Student: An aspartate surrounded by hydrophobic side chains marks this site on a YozE SAM-like domain-containing protein from Spirosoma.

The target, possibly a single domain, is: MRFIAVYNQLQTATGVGFDSLIDALDFLFWGYEDDDLTPQGIYDALTDESIPYDHAGKPVTGSSLDSIRSIAKAYLKTSYRFSGLIPPGNVD

The starting nanobody is: QLQLVESGGGLVQAGGSLRLSCTASGSTVNAGWFRQGPGKEREFVAYILGPGGSTYYADSVKGRFTISRDNAKNTLYLQMNSLKSEDTAVYYCAAKTKKNPGPFVWGKGTRVTVSS

Modelled complex:
């Protein structure tokens, strides 16, 4: 899972992993359209870069590149510990 | 059933430009361009989210390619500038009409050849 979609749901910041950027984007798009979540952005665990999410050309309020990266890394630590896999080199 | 038809491919010299078009037989939501070079796997090029159109690009084309759409014409565009030989591929338009995880509907592709 290279791409971590980062979002708020019920006032909790969290992430969920995807193998493709497109799947991560679609997840955020429909989650926001369905009023299920508020997107922050996507973290690329291979490049250690954050991609802000713009909905209809506008950034979603309350996100930052540092916040996206921090939340995604916390998710990856938990995910790899449960699975027993070694995380990508960009995750402590 | 949704149908997608690409056009605008051809032969162009390195450094040149082309504009691809993809006409859909009906409304689409999320749509994009993918490409498959000789002997390679199909790869993501550009994606546009929703009719209001937030855009995303592969690193290899960022700054050179621009995706856009005209919703009144059900048409998706890819403006390709500063073309390189590694951009040689069959370019496919793909779109969804349903909420994820529905499959993409794919066009048949249009060939782009960049000569040096």
């Amino acid at each position: 899972m290279r791409f971590i979609a980062v979002y708020n749901q019920l006032q909790t910041a969290t992430g969920v992993g995807f193998d493709s950027l497109i799947d991560a984007l679609d997840f955020l798009f429909w989650g926001y359209e369905d009023d299920d979540l508020t997107p922050q952005g996507i973290y690329d665990a291979l490049t250690d870069e954050s991609i802000p999410y713009d909905h209809a050309g506008k950034p979603v309020t309350g996100s930052s590149l540092d916040s996206i990266r921090s939340i995604a890394k916390a998710y990856l630590k938990t995910s790899y510990r449960f699975s027993g896999l070694i995380p990508p080199g960009n995750v402590d | 059933q949704l149908q997608l038809v690409e056009s605008g491919g051809g032969l162009v010299q390195a450094g040149g430009s082309l504009r691809l078009s993809c006409t859909a037989s009906g409304s689409t939501v999320n749509a994009g361009w993918f490409r498959q070079g000789p002997g390679k796997e199909r790869e993501f090029v550009a994606y546009i989210l929703g009719p209001g159109g937030s855009t995303y690009y592969a690193d290899s084309v960022k700054g050179r390619f621009t995706i856009s759409r005209d919703n009144a014409k059900n048409t998706l565009y890819l403006q390709m500038n500063s073309l390189k030989s590694e951009d040689t591929a069959v370019y496919y338009c793909a779109a969804k009409t349903k909420k994820n995880p529905g499959p993409f509907v794919w066009g048949k592709g249009t060939r782009v050849t960049v000569s040096s």

How do they meet?

Tutor: That aspartate is D26, numbering sequentially along each chain. It hydrogen-bonds with binder N30 and Y47 and forms a salt bridge with binder K96. The nanobody also covers the target's helical I22, L25, F29 and W30, and reaches its Y53–G57 loop. All structures and binding effects here are computed, not measured.

Student: What does N100K do in the binder's CDR3 loop?

Tutor: The predicted effect is neutral. Asparagine and lysine both merely graze target W30, and the starting design remains the incumbent.

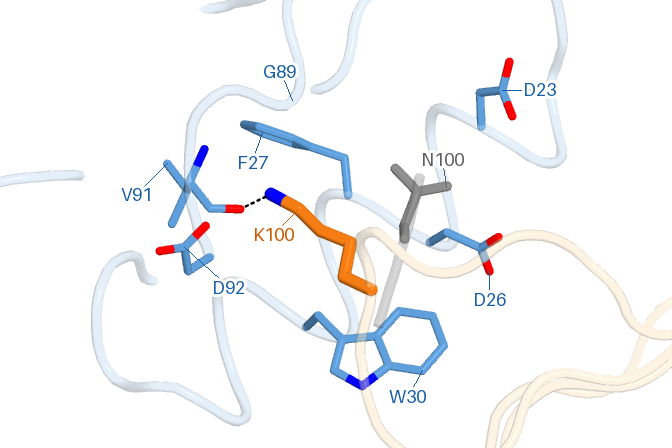
N100K near target D26 and W30, with the old side chain gray, the new one orange and target residues blue. Only one of the repeated predictions is pictured each time, with dashes for its possible hydrogen bonds; the text counts only contacts that most of the models share.

Student: And N30M/F104H, in CDR1 and CDR3?

Tutor: This mutant is predicted to diminish binding sharply. Binder N30 bonds to target D26 and rests on F29, while binder F104 covers target I22. Methionine cannot replace that hydrogen bond and histidine is more polar than phenylalanine, so either swap could hurt, but no reliable pose emerges.

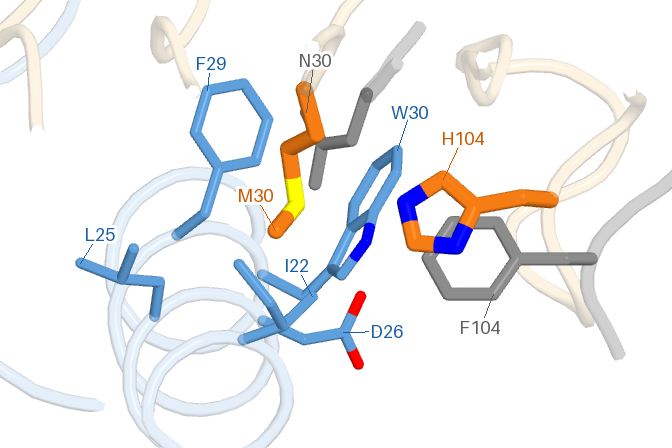
N30M/F104H with target I22, D26 and F29.

Student: What about K99F?

Tutor: Predicted binding hardly changes. Binder position 99 loses its packing on target W30 and its salt bridge to D34, and binder V29 also leaves W30. The contacts don't explain why this costs so little.

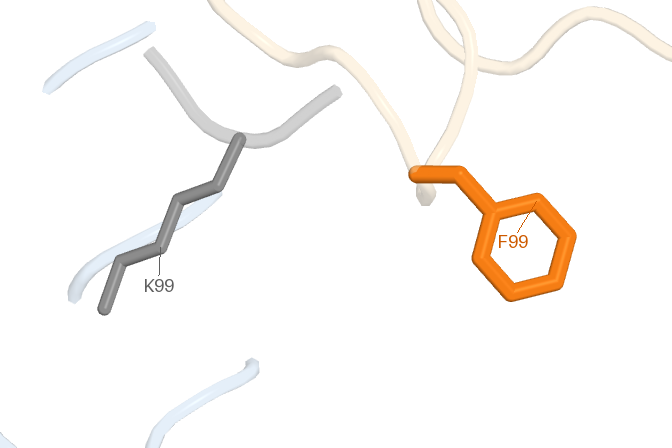
K99F, with the old binder laid onto the new pose.

Student: And S54L/K98V/K99F?

Tutor: The predicted effect is strongly negative, with no dependable pose. In CDR2, binder S54 hydrogen-bonds to the target backbone at D54 and G57, whereas binder K98 only brushes target W30. Since K99F alone is tolerated, leucine crowding the target loop is a plausible but unproven cause.

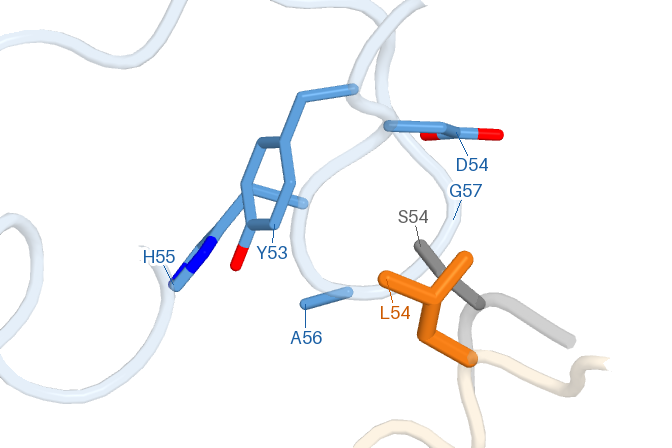
S54L beside target D54 and G57.

Student: How does P101R fare?

Tutor: It is predicted to boost binding, and this mutant becomes the incumbent. The CDR3 proline has no lasting contact, but arginine lies against target W30 and forms a salt bridge with D34. Its long, positively charged side chain suits an aromatic ring beside an acid.

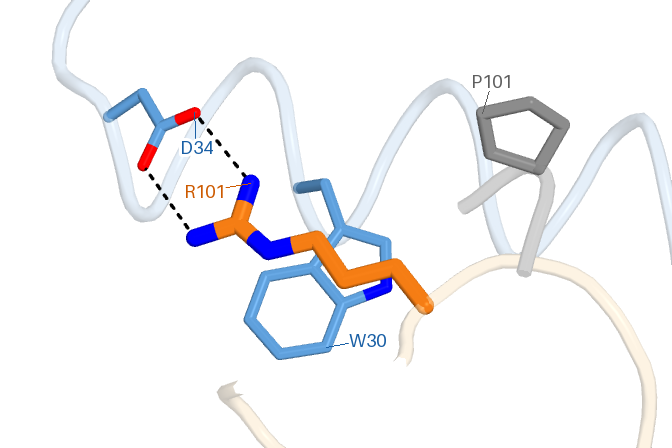
P101R with target W30 and D34, the old binder laid onto the new pose.

Student: What comes of P51G/G52E/K99R?

Tutor: The predicted effect is neutral, so none is kept. Binder position 52 still skims target A56 and G57, while binder positions 51 and 99 lack steady contacts before and after.

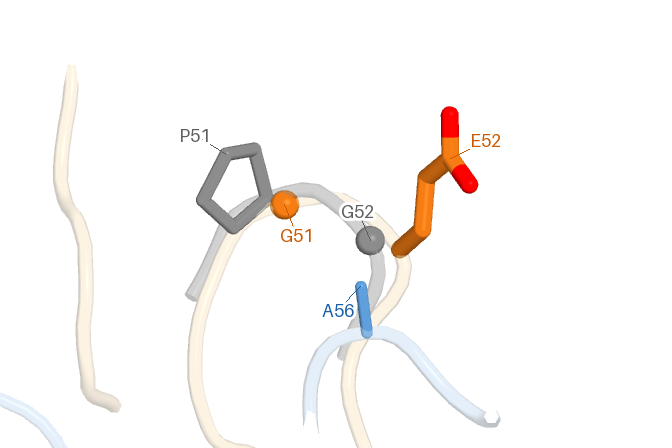
G52E and P51G near target A56.

Student: And N30D/G52K/F104V?

Tutor: These swaps are predicted to diminish binding greatly, leaving the pose uncertain. Binder D30 may repel target D26, and valine offers target I22 less surface than phenylalanine. Lysine also adds bulk near the target loop, so the blame cannot be assigned.

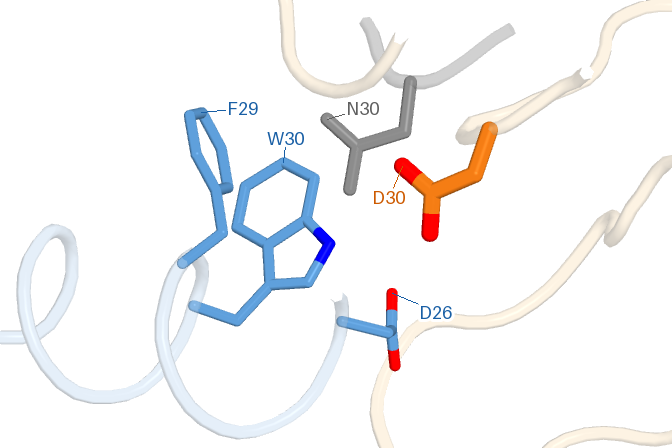
N30D with target D26, F29 and W30.

Student: What does G53D do in CDR2?

Tutor: Its predicted effect is negative. Glycine brushes target A56, while aspartate finds no steady partner. Here the side chain may restrict the binder loop without earning anything back.

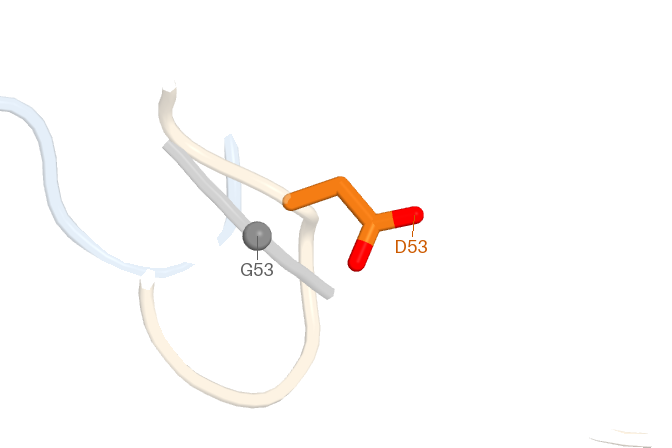
G53D on the binder.

Student: How about P51G/S54G?

Tutor: The predicted effect is positive, and both swaps join P101R in the incumbent. Binder G54 trades serine's hydrogen bonds for a backbone-to-backbone bond with target D54. Binder G51 now grazes target F29, H55 and A56, and the nanobody's framework F34 gains packing on target I22. The glycines may let CDR2 settle more closely, though their contributions aren't separated.

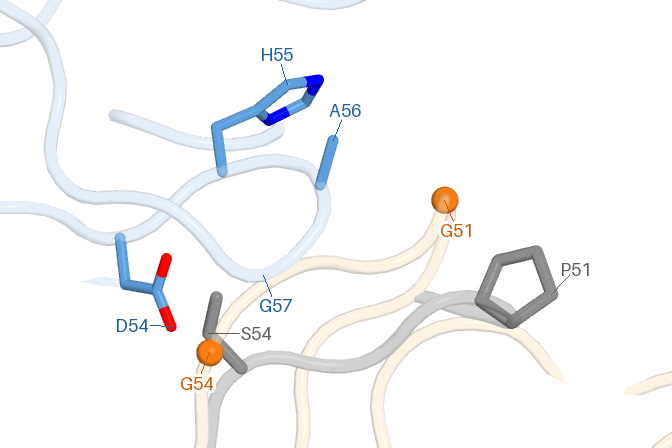
S54G and P51G beside target D54, H55 and A56.

Student: And G50E/Y56L, in and just after CDR2?

Tutor: A large negative effect is predicted. Binder E50 packs against target F29 but brings its charge near target E33. Binder L56 meets target L21 and L25 where tyrosine covers L25 and I51, and binder L49 loses target F29. Repulsion and poorer packing may both contribute.

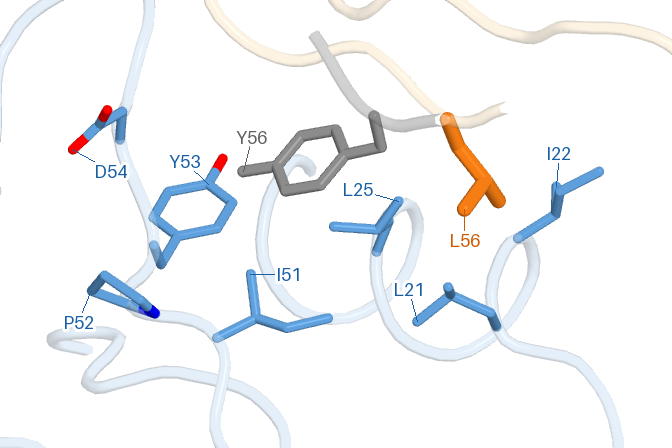
Y56L with target L21, L25 and I51.

Student: What happens with Y47H/L49K/T97V?

Tutor: It is predicted to diminish binding severely, and no trustworthy pose results. Binder Y47 covers target I22 and bonds to D26, while binder L49 nestles among target L25, F29 and Y53. Shrinking the first or charging the second seems likelier to hurt than changing binder T97, which only skims target W30.

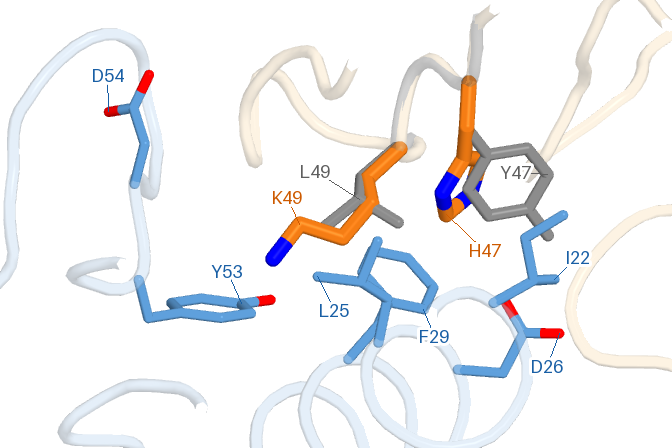
L49K and Y47H laid onto the earlier pose, with target I22, D26, F29 and Y53.

Student: And Y47R/G54S?

Tutor: Again the predicted effect is strongly negative, with the pose unresolved. Arginine could in principle pair with target D26, but may not reproduce tyrosine's ring packing on target I22. Restoring serine could also disturb the backbone bond to target D54.

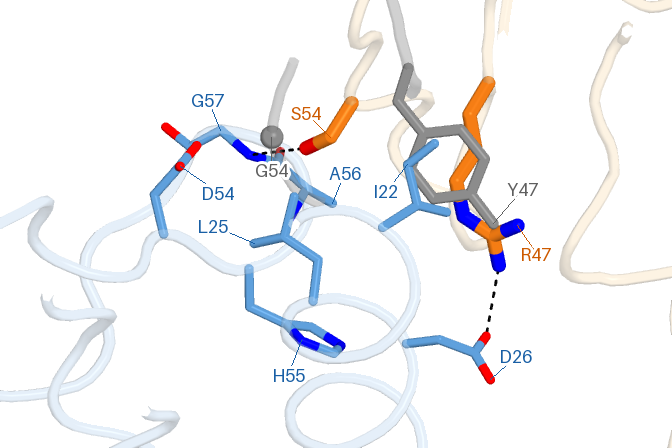
Y47R/G54S with target I22, D26 and D54.

Student: What about V29F/G53R?

Tutor: This pair is predicted to diminish binding greatly. Yet binder position 29 keeps target F29 and W30, and binder Y47 gains target L25. The new arginine even packs against target F29 and Y32, pairs with E33 and hydrogen-bonds to H55. These richer contacts don't explain the loss.

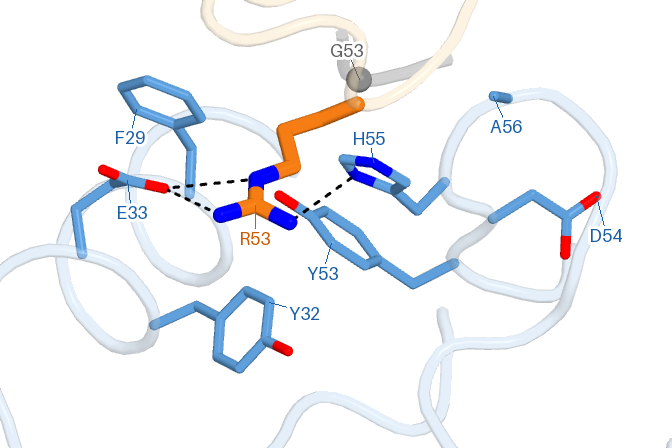
G53R with target F29, Y32, E33 and H55.

Student: How does G53D behave on the present incumbent?

Tutor: Predicted binding is about unchanged, so it isn't kept. Where glycine only grazes the target loop, aspartate now rests against target F29, Y53 and H55, hydrogen-bonding to the latter two. The nearby P51G/S54G swaps probably allow this fit, which would explain why the earlier penalty disappears.

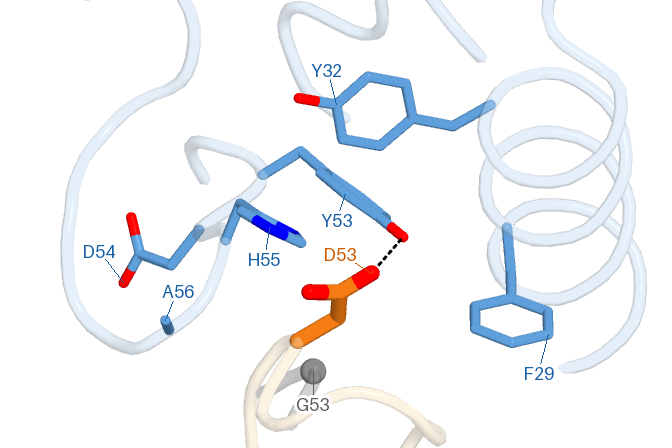
G53D with target F29, Y53 and H55.

Student: And Y47H/Y56L?

Tutor: The predicted effect is negative and large, without a credible pose. Binder Y47 serves target I22 and D26, and binder Y56 covers target L25 and I51. Smaller side chains may fall short of these partners.

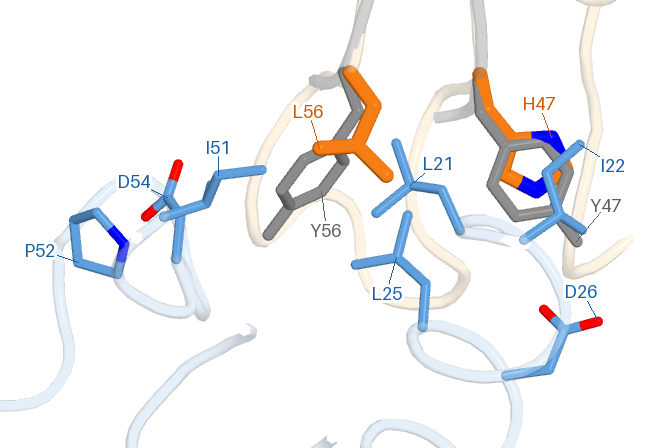
Y56L and Y47H laid onto the earlier pose, with target I22, L25, D26 and I51.

Student: What does G52F/Y56Q/K96H do?

Tutor: It is predicted to diminish binding steeply, and its placement is uncertain. Binder G52 now shares a backbone hydrogen bond with target A56, which a bulky ring could disrupt. Glutamine is a polar substitute against target L25 and I51, and mostly neutral histidine is unlikely to preserve the salt bridge to target D26.

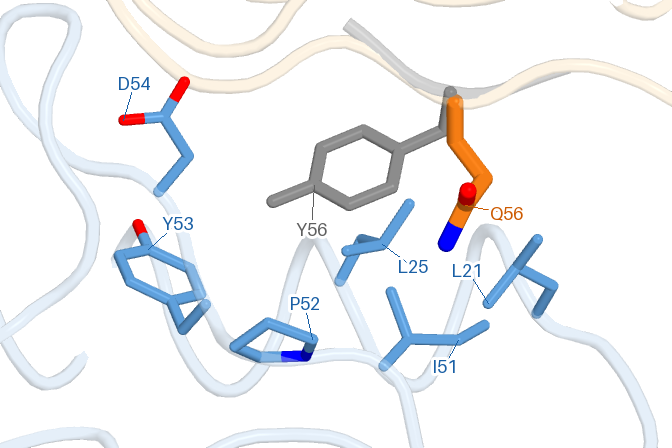
Y56Q laid onto the earlier pose, with target L25 and I51.

Student: And N30S/G52N/Y56F?

Tutor: A strongly negative effect is predicted, again with no settled pose. Serine may not reach target D26, and asparagine may strain the turn that bonds to target A56. Phenylalanine retains a ring for target L25 and I51, but this mutant cannot show whether the hydroxyl is dispensable.

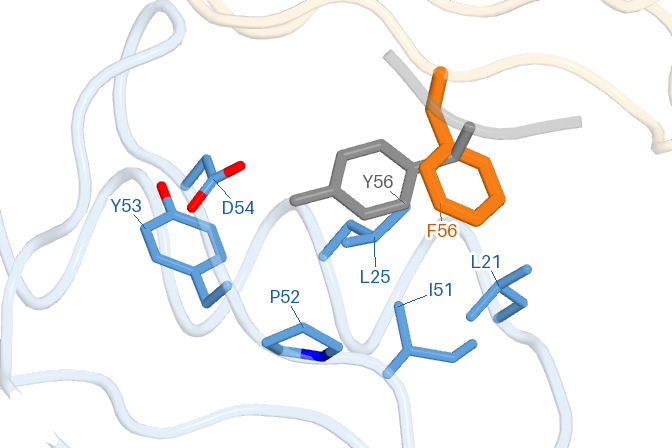
Y56F with target L25, I51 and D54.

Student: What about T28I/G53D/P103E?

Tutor: These swaps are predicted to boost binding, and all enter the incumbent. Binder D53 again packs against target F29, Y53 and H55, bonding to the latter two. Binder positions 28 and 103 have no steady contact before or after, and binder K96 loses packing on target D26 but keeps the salt bridge. Since G53D alone is neutral, at least one companion swap seems to matter, for reasons the contacts don't reveal.

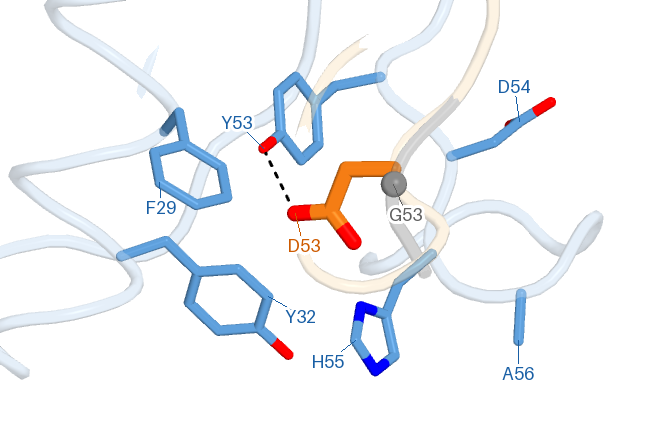
G53D beside target F29, Y53 and H55.

Student: Which design is best overall?

Tutor: That last mutant, carrying T28I/P51G/G53D/S54G/P101R/P103E. Its predicted effect relative to the start is strongly positive, and its interface is modelled with confidence.

Its sequence is: QLQLVESGGGLVQAGGSLRLSCTASGSIVNAGWFRQGPGKEREFVAYILGGGDGTYYADSVKGRFTISRDNAKNTLYLQMNSLKSEDTAVYYCAAKTKKNRGEFVWGKGTRVTVSS

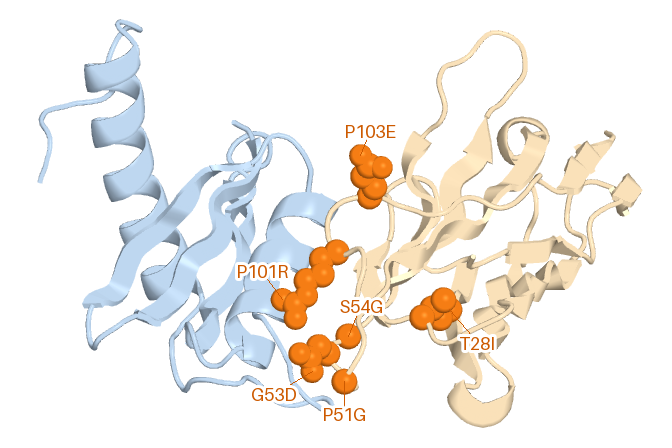
The final complex, with the target pale blue, the binder pale orange and side chains that differ from the start as orange spheres.

Student: So what does this target want from a binder?

Tutor: The predictions favor polar partners for target D26, namely binder N30, Y47 and K96, surrounded by hydrophobic packing. Binder F34, F44, Y47 and F104 cover target I22, binder L49 and Y56 cover target L25, and binder V29 lies on target F29 and W30. Support for keeping these comes from contacts and combined swaps, so their individual worth is uncertain.

The clearest single preference is arginine at binder position 101, facing target W30 and D34. Against the target loop, the predictions favor glycines at binder positions 51, 52 and 54, a setting that accommodates aspartate at 53. They disfavor combinations that replace the interface tyrosines, put acids beside target D26 or E33, or add charge at binder position 49, and they do not reward every extra contact.